Researcher: The binder covers a stretch of β-strands and adjoining loops, plus the edge of a helix, on a DUF3143 domain-containing protein from Synechococcales.

The target sequence is MTFSGSLEELSALVQQLGLPCHWEHKGAFELCVFDDGVSNLKLNWWPETGALRLVGDPEQRVDVERRLAELLAG

The starting nanobody, our current lead, is EVKLVESGGGLVQPGGSLRLSCAASGSLSGFIVVGWYRQTPGKQRDLVADIYGDSDAFYGDSVKGRFTISRDNTKNTVYLQMNSLKPEDTAVYYCYGLSDSAAEYWGQGTQVTVSS

A model of the two together, with the target as the first chain:
């Protein structure tokens, strides 16, 4: 999964998931930590390549990955 | 170039235990995710367990409470302790790594067979 754009654009798409999150800068990548009290999901984004990787609870990771892919396509 | 090499697979009886090891040819400290996937014939690879950073471990529902993932950065090795094994755990187990530059690495796989 990839995203080519700005952090502000990505953050707006992520907000459409309806899950509270906090962004952290990690040198080569940006990290969104979802604070929904359940999933412990983390979204990692590398601006230089556009790489986008979701990590966290496997059940919620699959659902959120699908929803995010739909938003990136639209 | 980092390579991941699995070991520890084999044949075990139901209720038994195995410990899988995955040795990295370079430093594991450059990996933001390390983990294990498994695959049965005709299916996609399923996440078994992974670690984000040093300590954030996640498990598939079918293995929670039975499997434990760990990483040892001094030995550049990832472990999967598998207890209370069931026939349903029979699969090829693959080591996985995601670097801090988003490069993905896969091992060649090790067969685990749980059968009486």
């Amino acid at each position: 999964m990839t995203f080519s754009g700005s952090l502000e654009e990505l953050s707006a798409l992520v907000q459409q998931l309806g899950l509270p999150c906090h962004w952290e800068h990690k040198g080569a990548f940006e990290l969104c930590v979802f604070d929904d009290g359940v999933s412990n999901l983390k979204l990692n984004w590398w601006p230089e390549t556009g790489a986008l990787r979701l990590v966290g609870d496997p059940e919620q990771r699959v659902d959120v990955e699908r929803r995010l892919a739909e938003l990136l396509a639209g | 170039e980092v390579k991941l090499v699995e070991s520890g697979g084999g044949l075990v009886q139901p209720g038994g235990s195995l410990r899988l090891s995955c040795a990295a040819s370079g430093s594991l400290s450059g990996f933001i995710v390390v983990g294990w996937y498994r695959q049965t014939p005709g299916k996609q690879r399923d996440l078994v367990a992974d670690i984000y950073g040093d300590s954030d471990a996640f498990y598939g529902d079918s293995v929670k409470g039975r499997f434990t993932i760990s990483r040892d950065n001094t030995k550049n090795t990832v472990y999967l302790q598998m207890n209370s094994l069931k026939p349903e755990d029979t699969a090829v187990y693959y080591c996985y790594g995601l670097s801090d530059s988003a490069a993905e690495y896969w091992g060649q796989g090790t067969q685990v067979t749980v059968s009486s």

Modeller: Numbering runs sequentially along each chain, without an antibody scheme. All structures and outcomes here are computed, not measured.

Researcher: Binder I32 in CDR1 rests against target F29 and W46, and L98 in CDR3 against target R53. With I32→M and L98→Y, what happens to predicted binding?

Modeller: It falls sharply, and no reliable pose emerges. The longer side chains may fit poorly, but either change could be responsible.

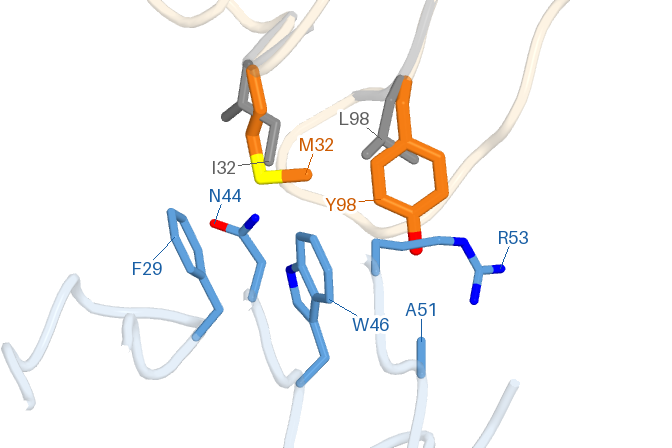
I32→M and L98→Y on the lead's pose near target F29, W46 and R53, with old side chains gray, new ones orange and target residues blue. In every panel, a dashed line is a polar contact in that particular model; the discussion ignores those that don't recur across predictions.

Researcher: Binder D50 in CDR2 forms a salt bridge with target R61, and A102 in CDR3 touches target W46. Do D50→W and A102→E reduce predicted binding?

Modeller: Yes, greatly, leaving the placement uncertain. Both add bulk, and a charged glutamate may be a poor neighbour for the tryptophan ring.

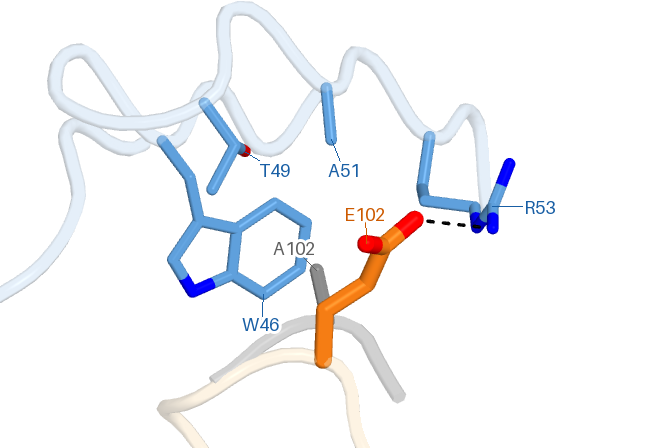
A102→E near target W46, A51 and R53.

Researcher: Binder F58 in CDR2 lies across target N40, V55, G56 and D57, while E104 in CDR3 pairs with target R53. Does the F58→I, E104→H mutant retain less predicted affinity than the current lead?

Modeller: Yes, it retains less, with no trustworthy pose. Losing a broad ring or a negative charge could each explain that.

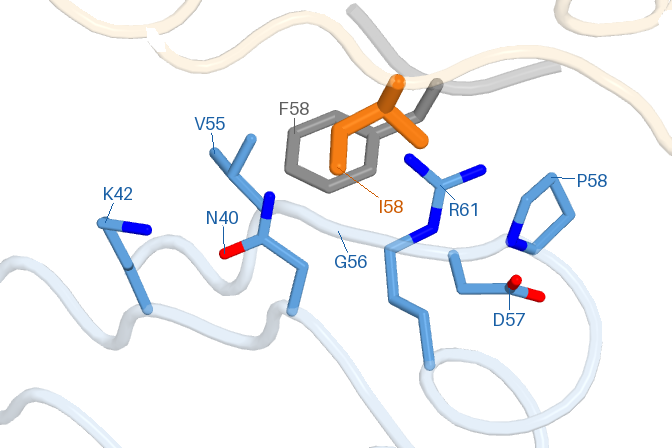
F58→I near target N40, V55, G56 and D57.

Researcher: Binder Y52 in CDR2 contacts target K42, N44 and V55, hydrogen-bonding to N44. D100 in CDR3 has a backbone hydrogen bond to target W46. What do Y52→N and D100→N do?

Modeller: Predicted binding decreases. N100 keeps the backbone bond, but N52 has no lasting contact, the binder shifts, and salt bridges to target K42 and R61 disappear. The missing ring seems the likelier cause.

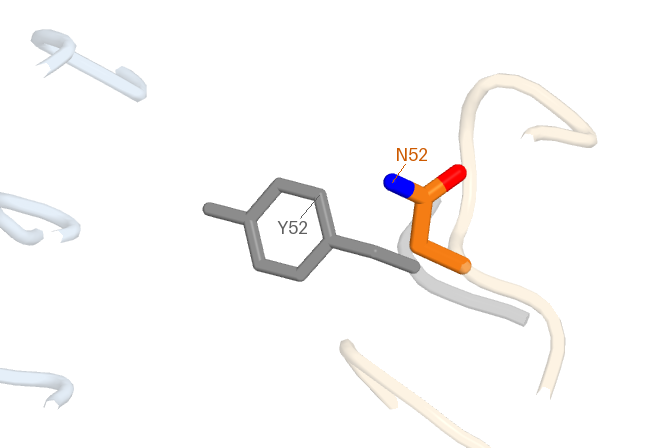
Y52→N on the new pose, with no target residue near enough to draw.

Researcher: Do Y52→A and L98→I, at the binder's contacts with target N44 and R53, reduce predicted binding?

Modeller: Yes, severely, and no convincing pose remains. Alanine removes the ring and isoleucine moves a branch toward the backbone, so packing may suffer at both sites.

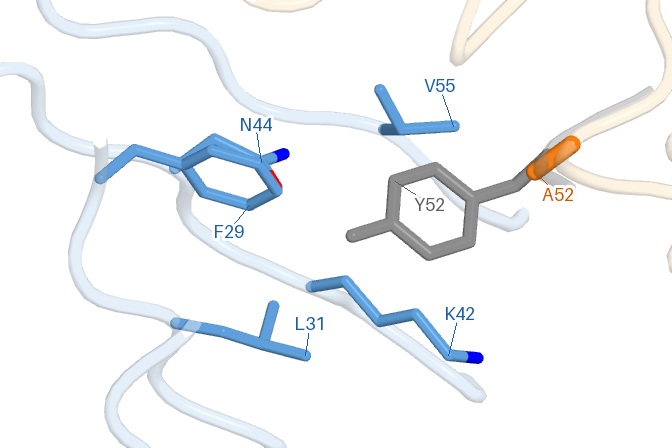
Y52→A on the lead's pose near target K42, N44 and V55.

Researcher: In CDR2, binder D56 forms a salt bridge with target K42, and Y59 grazes target P58. Is the D56→G, Y59→T mutant predicted to hold less affinity?

Modeller: No, about the same, so the current lead stays. Neither new residue keeps a contact. The binder shifts, bringing framework Y37 onto target P58 and L47 onto target G56, which may compensate.

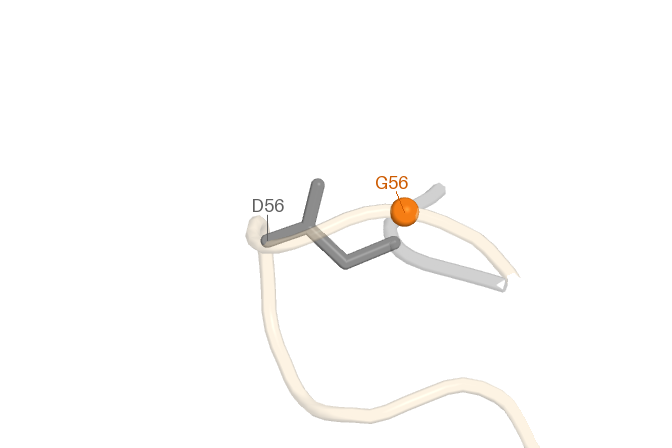
D56→G on the new pose, with no target residue in drawing range.

Researcher: What happens with Y52→L alone, replacing the binder ring that meets target K42, N44 and V55?

Modeller: Predicted binding decreases. Leucine touches target L31 and K42 but loses V55 and the N44 hydrogen bond. This isolated change suggests that a hydrophobic side chain alone is not enough here.

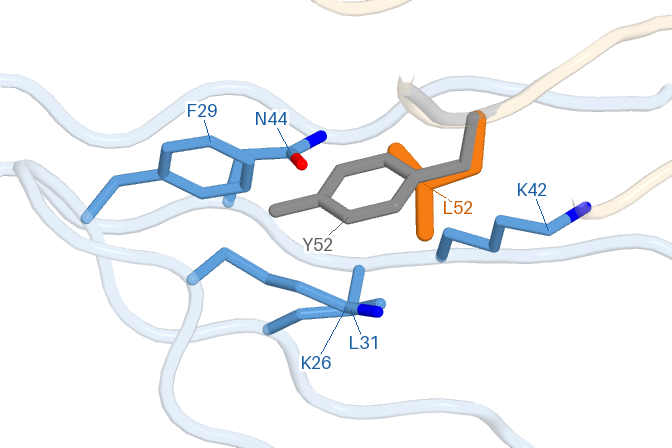
Y52→L on the new pose near target L31, K42 and N44.

Researcher: Binder L98 leans on target R53, and A102 on target W46. Do L98→D and A102→V weaken modelled binding?

Modeller: Yes, they weaken it. The binder adopts a different pose, where D98 forms a salt bridge with R53 and V102 has no stable contact. The new charge pair apparently cannot repay the lost packing.

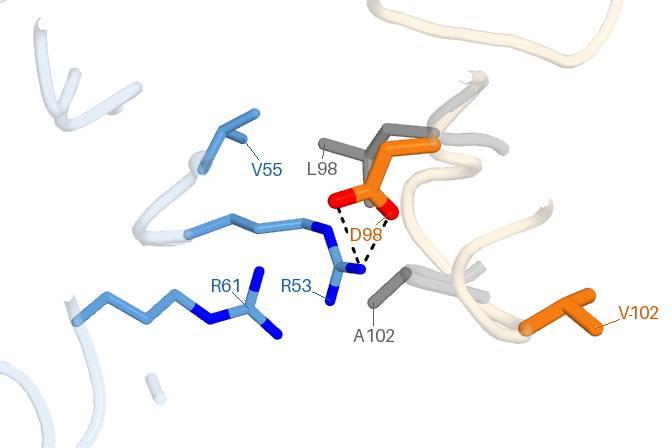
L98→D and A102→V on the new pose near target R53, V55 and R61.

Researcher: Binder D50 pairs with target R61, and Y52 bonds to target N44. Does the D50→T, Y52→D mutant retain less predicted affinity?

Modeller: Yes, less, and its pose is unresolved. The acid moves two positions along, perhaps a poor substitute for the ring's packing.

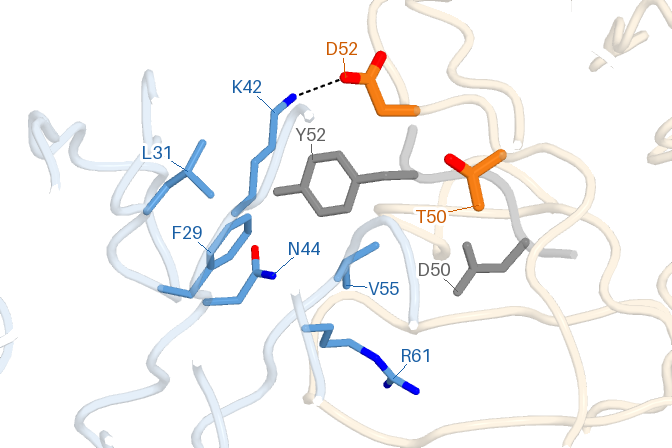
D50→T and Y52→D near target K42, N44, V55 and R61.

Researcher: Suppose we introduce Y52→F and L98→F, where the binder meets target N44 and R53. What happens?

Modeller: Binding is expected to decrease, and no dependable pose appears. Phenylalanine lacks tyrosine's hydrogen-bonding hydroxyl, but extra bulk at 98 could equally be the trouble.

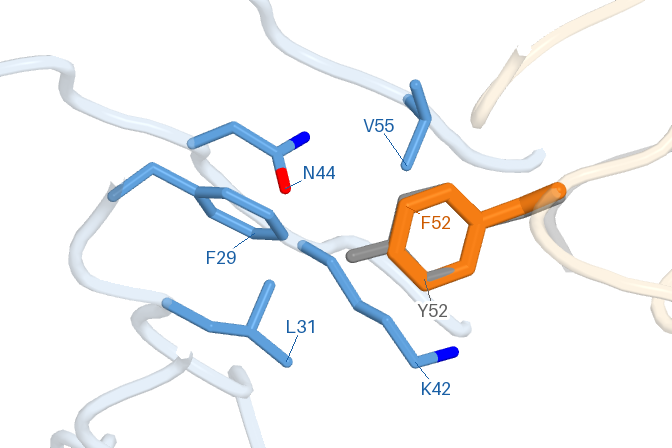
Y52→F near target F29, L31, K42 and N44.

Researcher: Binder S101 in CDR3 only brushes target W46. Does S101→N reduce predicted binding?

Modeller: No, it holds about level, and the current lead is kept. Asparagine brushes W46 just as lightly, suggesting a peripheral position.

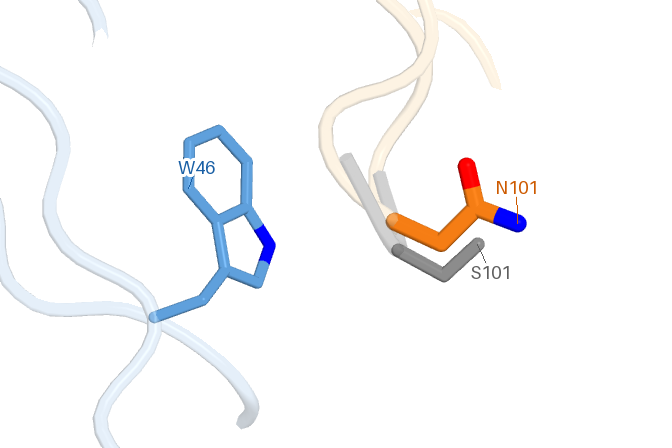
S101→N beside target W46.

Researcher: Binder I32 sits against target F29 and W46, and E104 pairs with target R53. Does the I32→K, E104→W mutant retain less predicted affinity?

Modeller: Yes, far less, with no credible pose. Placing a charge against the aromatic patch and removing arginine's acidic partner could both be costly.

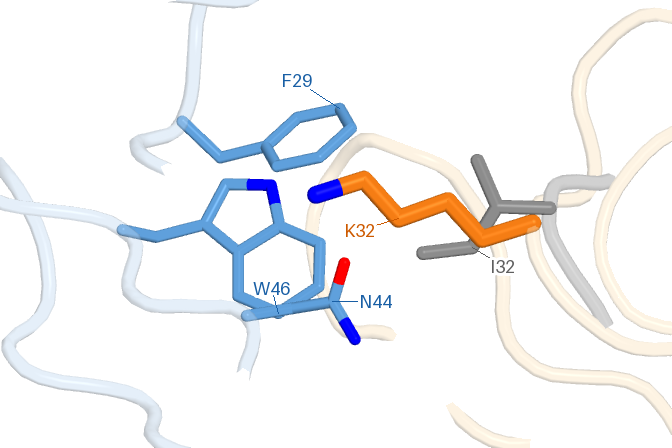
I32→K on the lead's pose near target F29, N44 and W46.

Researcher: Binder V33 in CDR1 touches target V55, and Y59 skims target P58. What follows from V33→D and Y59→Q?

Modeller: Predicted binding increases, making this the current lead. D33 still meets V55, while Q59 has no persistent contact. Binder I32 gains target N44 and Y52 gains target L31, though salt bridges to target R61 and D57 go. Aspartate is an odd partner for valine, so the gain may be indirect, and neither change can be credited alone.

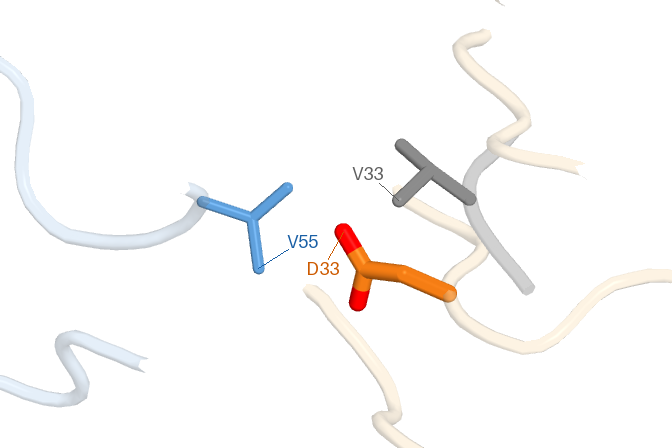
V33→D beside target V55.

Researcher: Binder S55 in CDR2 has no regular contact with the target. Does adding S55→G reduce predicted binding?

Modeller: No, it increases it, and this becomes the current lead. Glycine makes no contact either, but the binder shifts. Framework Y37 trades its hydrogen bond with target R61 for one to the backbone of target G56, Q44 reaches target P58, and D33 loosens from target V55. Glycine's backbone freedom may let the loop settle differently.

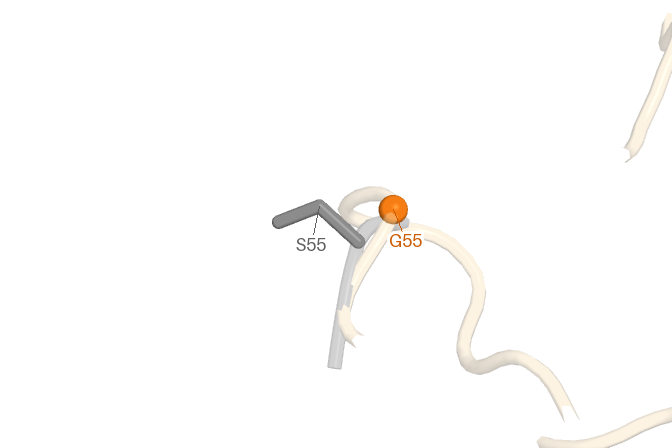
S55→G on the new pose, with no target residue close enough to show.

Researcher: Binder D33 now scarcely reaches target V55, and Q59 grazes target N40. Does the D33→L, Q59→Y mutant retain less predicted affinity?

Modeller: No, it holds more and takes over as the current lead. Leucine nestles against V55, while the restored tyrosine still only grazes N40. Better hydrophobic packing is the plausible reason, though the changes come together.

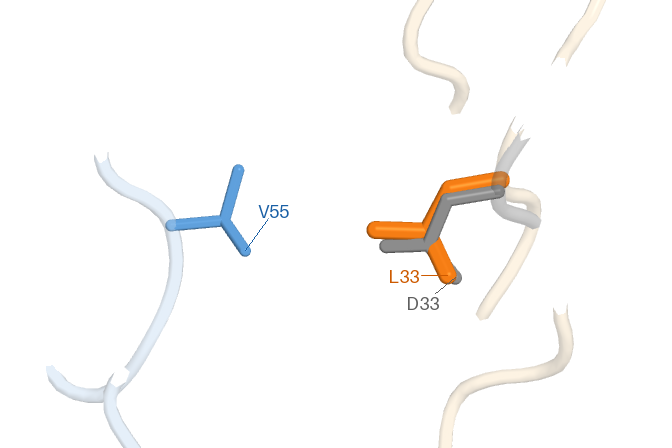
D33→L beside target V55.

Researcher: In this lead, binder D50 pairs with target K42, and Y96 in CDR3 rests on target V55. What happens with D50→A and Y96→R?

Modeller: Predicted binding drops steeply. A50 loses the salt bridge, R96 hardly reaches V55, and binder Y37 loses its bond to target G56. Removing an acid and adding a base probably suits this positively charged area badly.

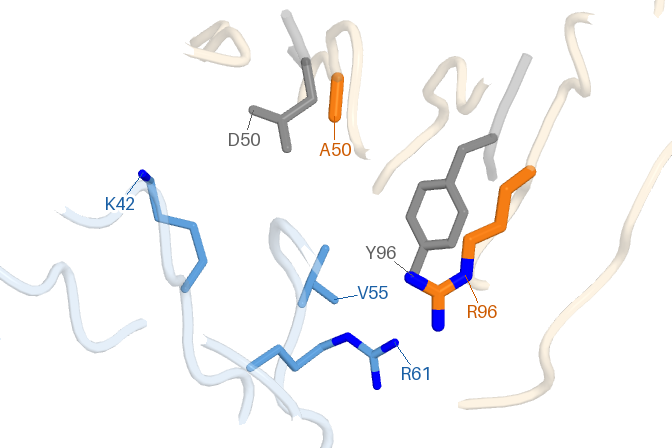
D50→A and Y96→R near target K42, V55 and R61.

Researcher: Which design comes out best overall?

Modeller: The one carrying V33→L and S55→G, with Y59 restored. It has a confidently modelled interface and is predicted to bind far better than the start.

Its sequence is EVKLVESGGGLVQPGGSLRLSCAASGSLSGFILVGWYRQTPGKQRDLVADIYGDGDAFYGDSVKGRFTISRDNTKNTVYLQMNSLKPEDTAVYYCYGLSDSAAEYWGQGTQVTVSS

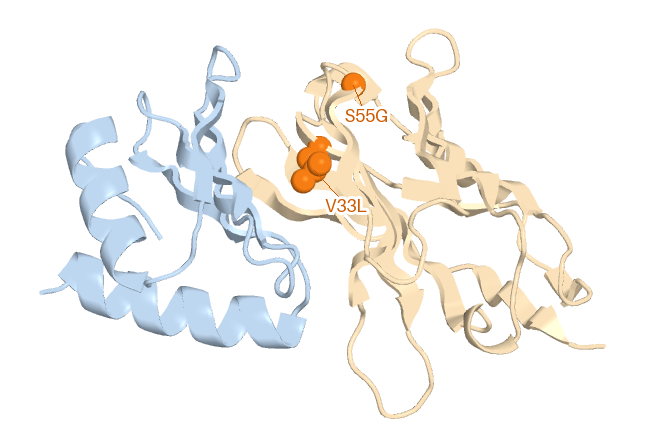
The final complex, with the target pale blue, the binder pale orange and side chains differing from the start as orange spheres.

Researcher: What does this target want from a binder?

Modeller: The predictions favor hydrophobic packing on its strands. Binder I32 covers target F29 and W46, L33 and Y96 meet target V55, and L98 and small A102 fit by target W46 and R53. Tyrosine at 52 both packs and hydrogen-bonds to target N44, while aromatic F58 covers target V33 and K42.

Around that core they favor acids facing the target's basic residues: binder D50 with K42, D54 and D56 with K26, and E104 with R53 and R61. Glycine at binder 55 appears to help framework Y37 reach target G56.

They argue against replacing binder Y52 and, less firmly because those changes come in pairs, against added bulk or charge at 32, 98 and 102, or losing the acids at 50 and 104.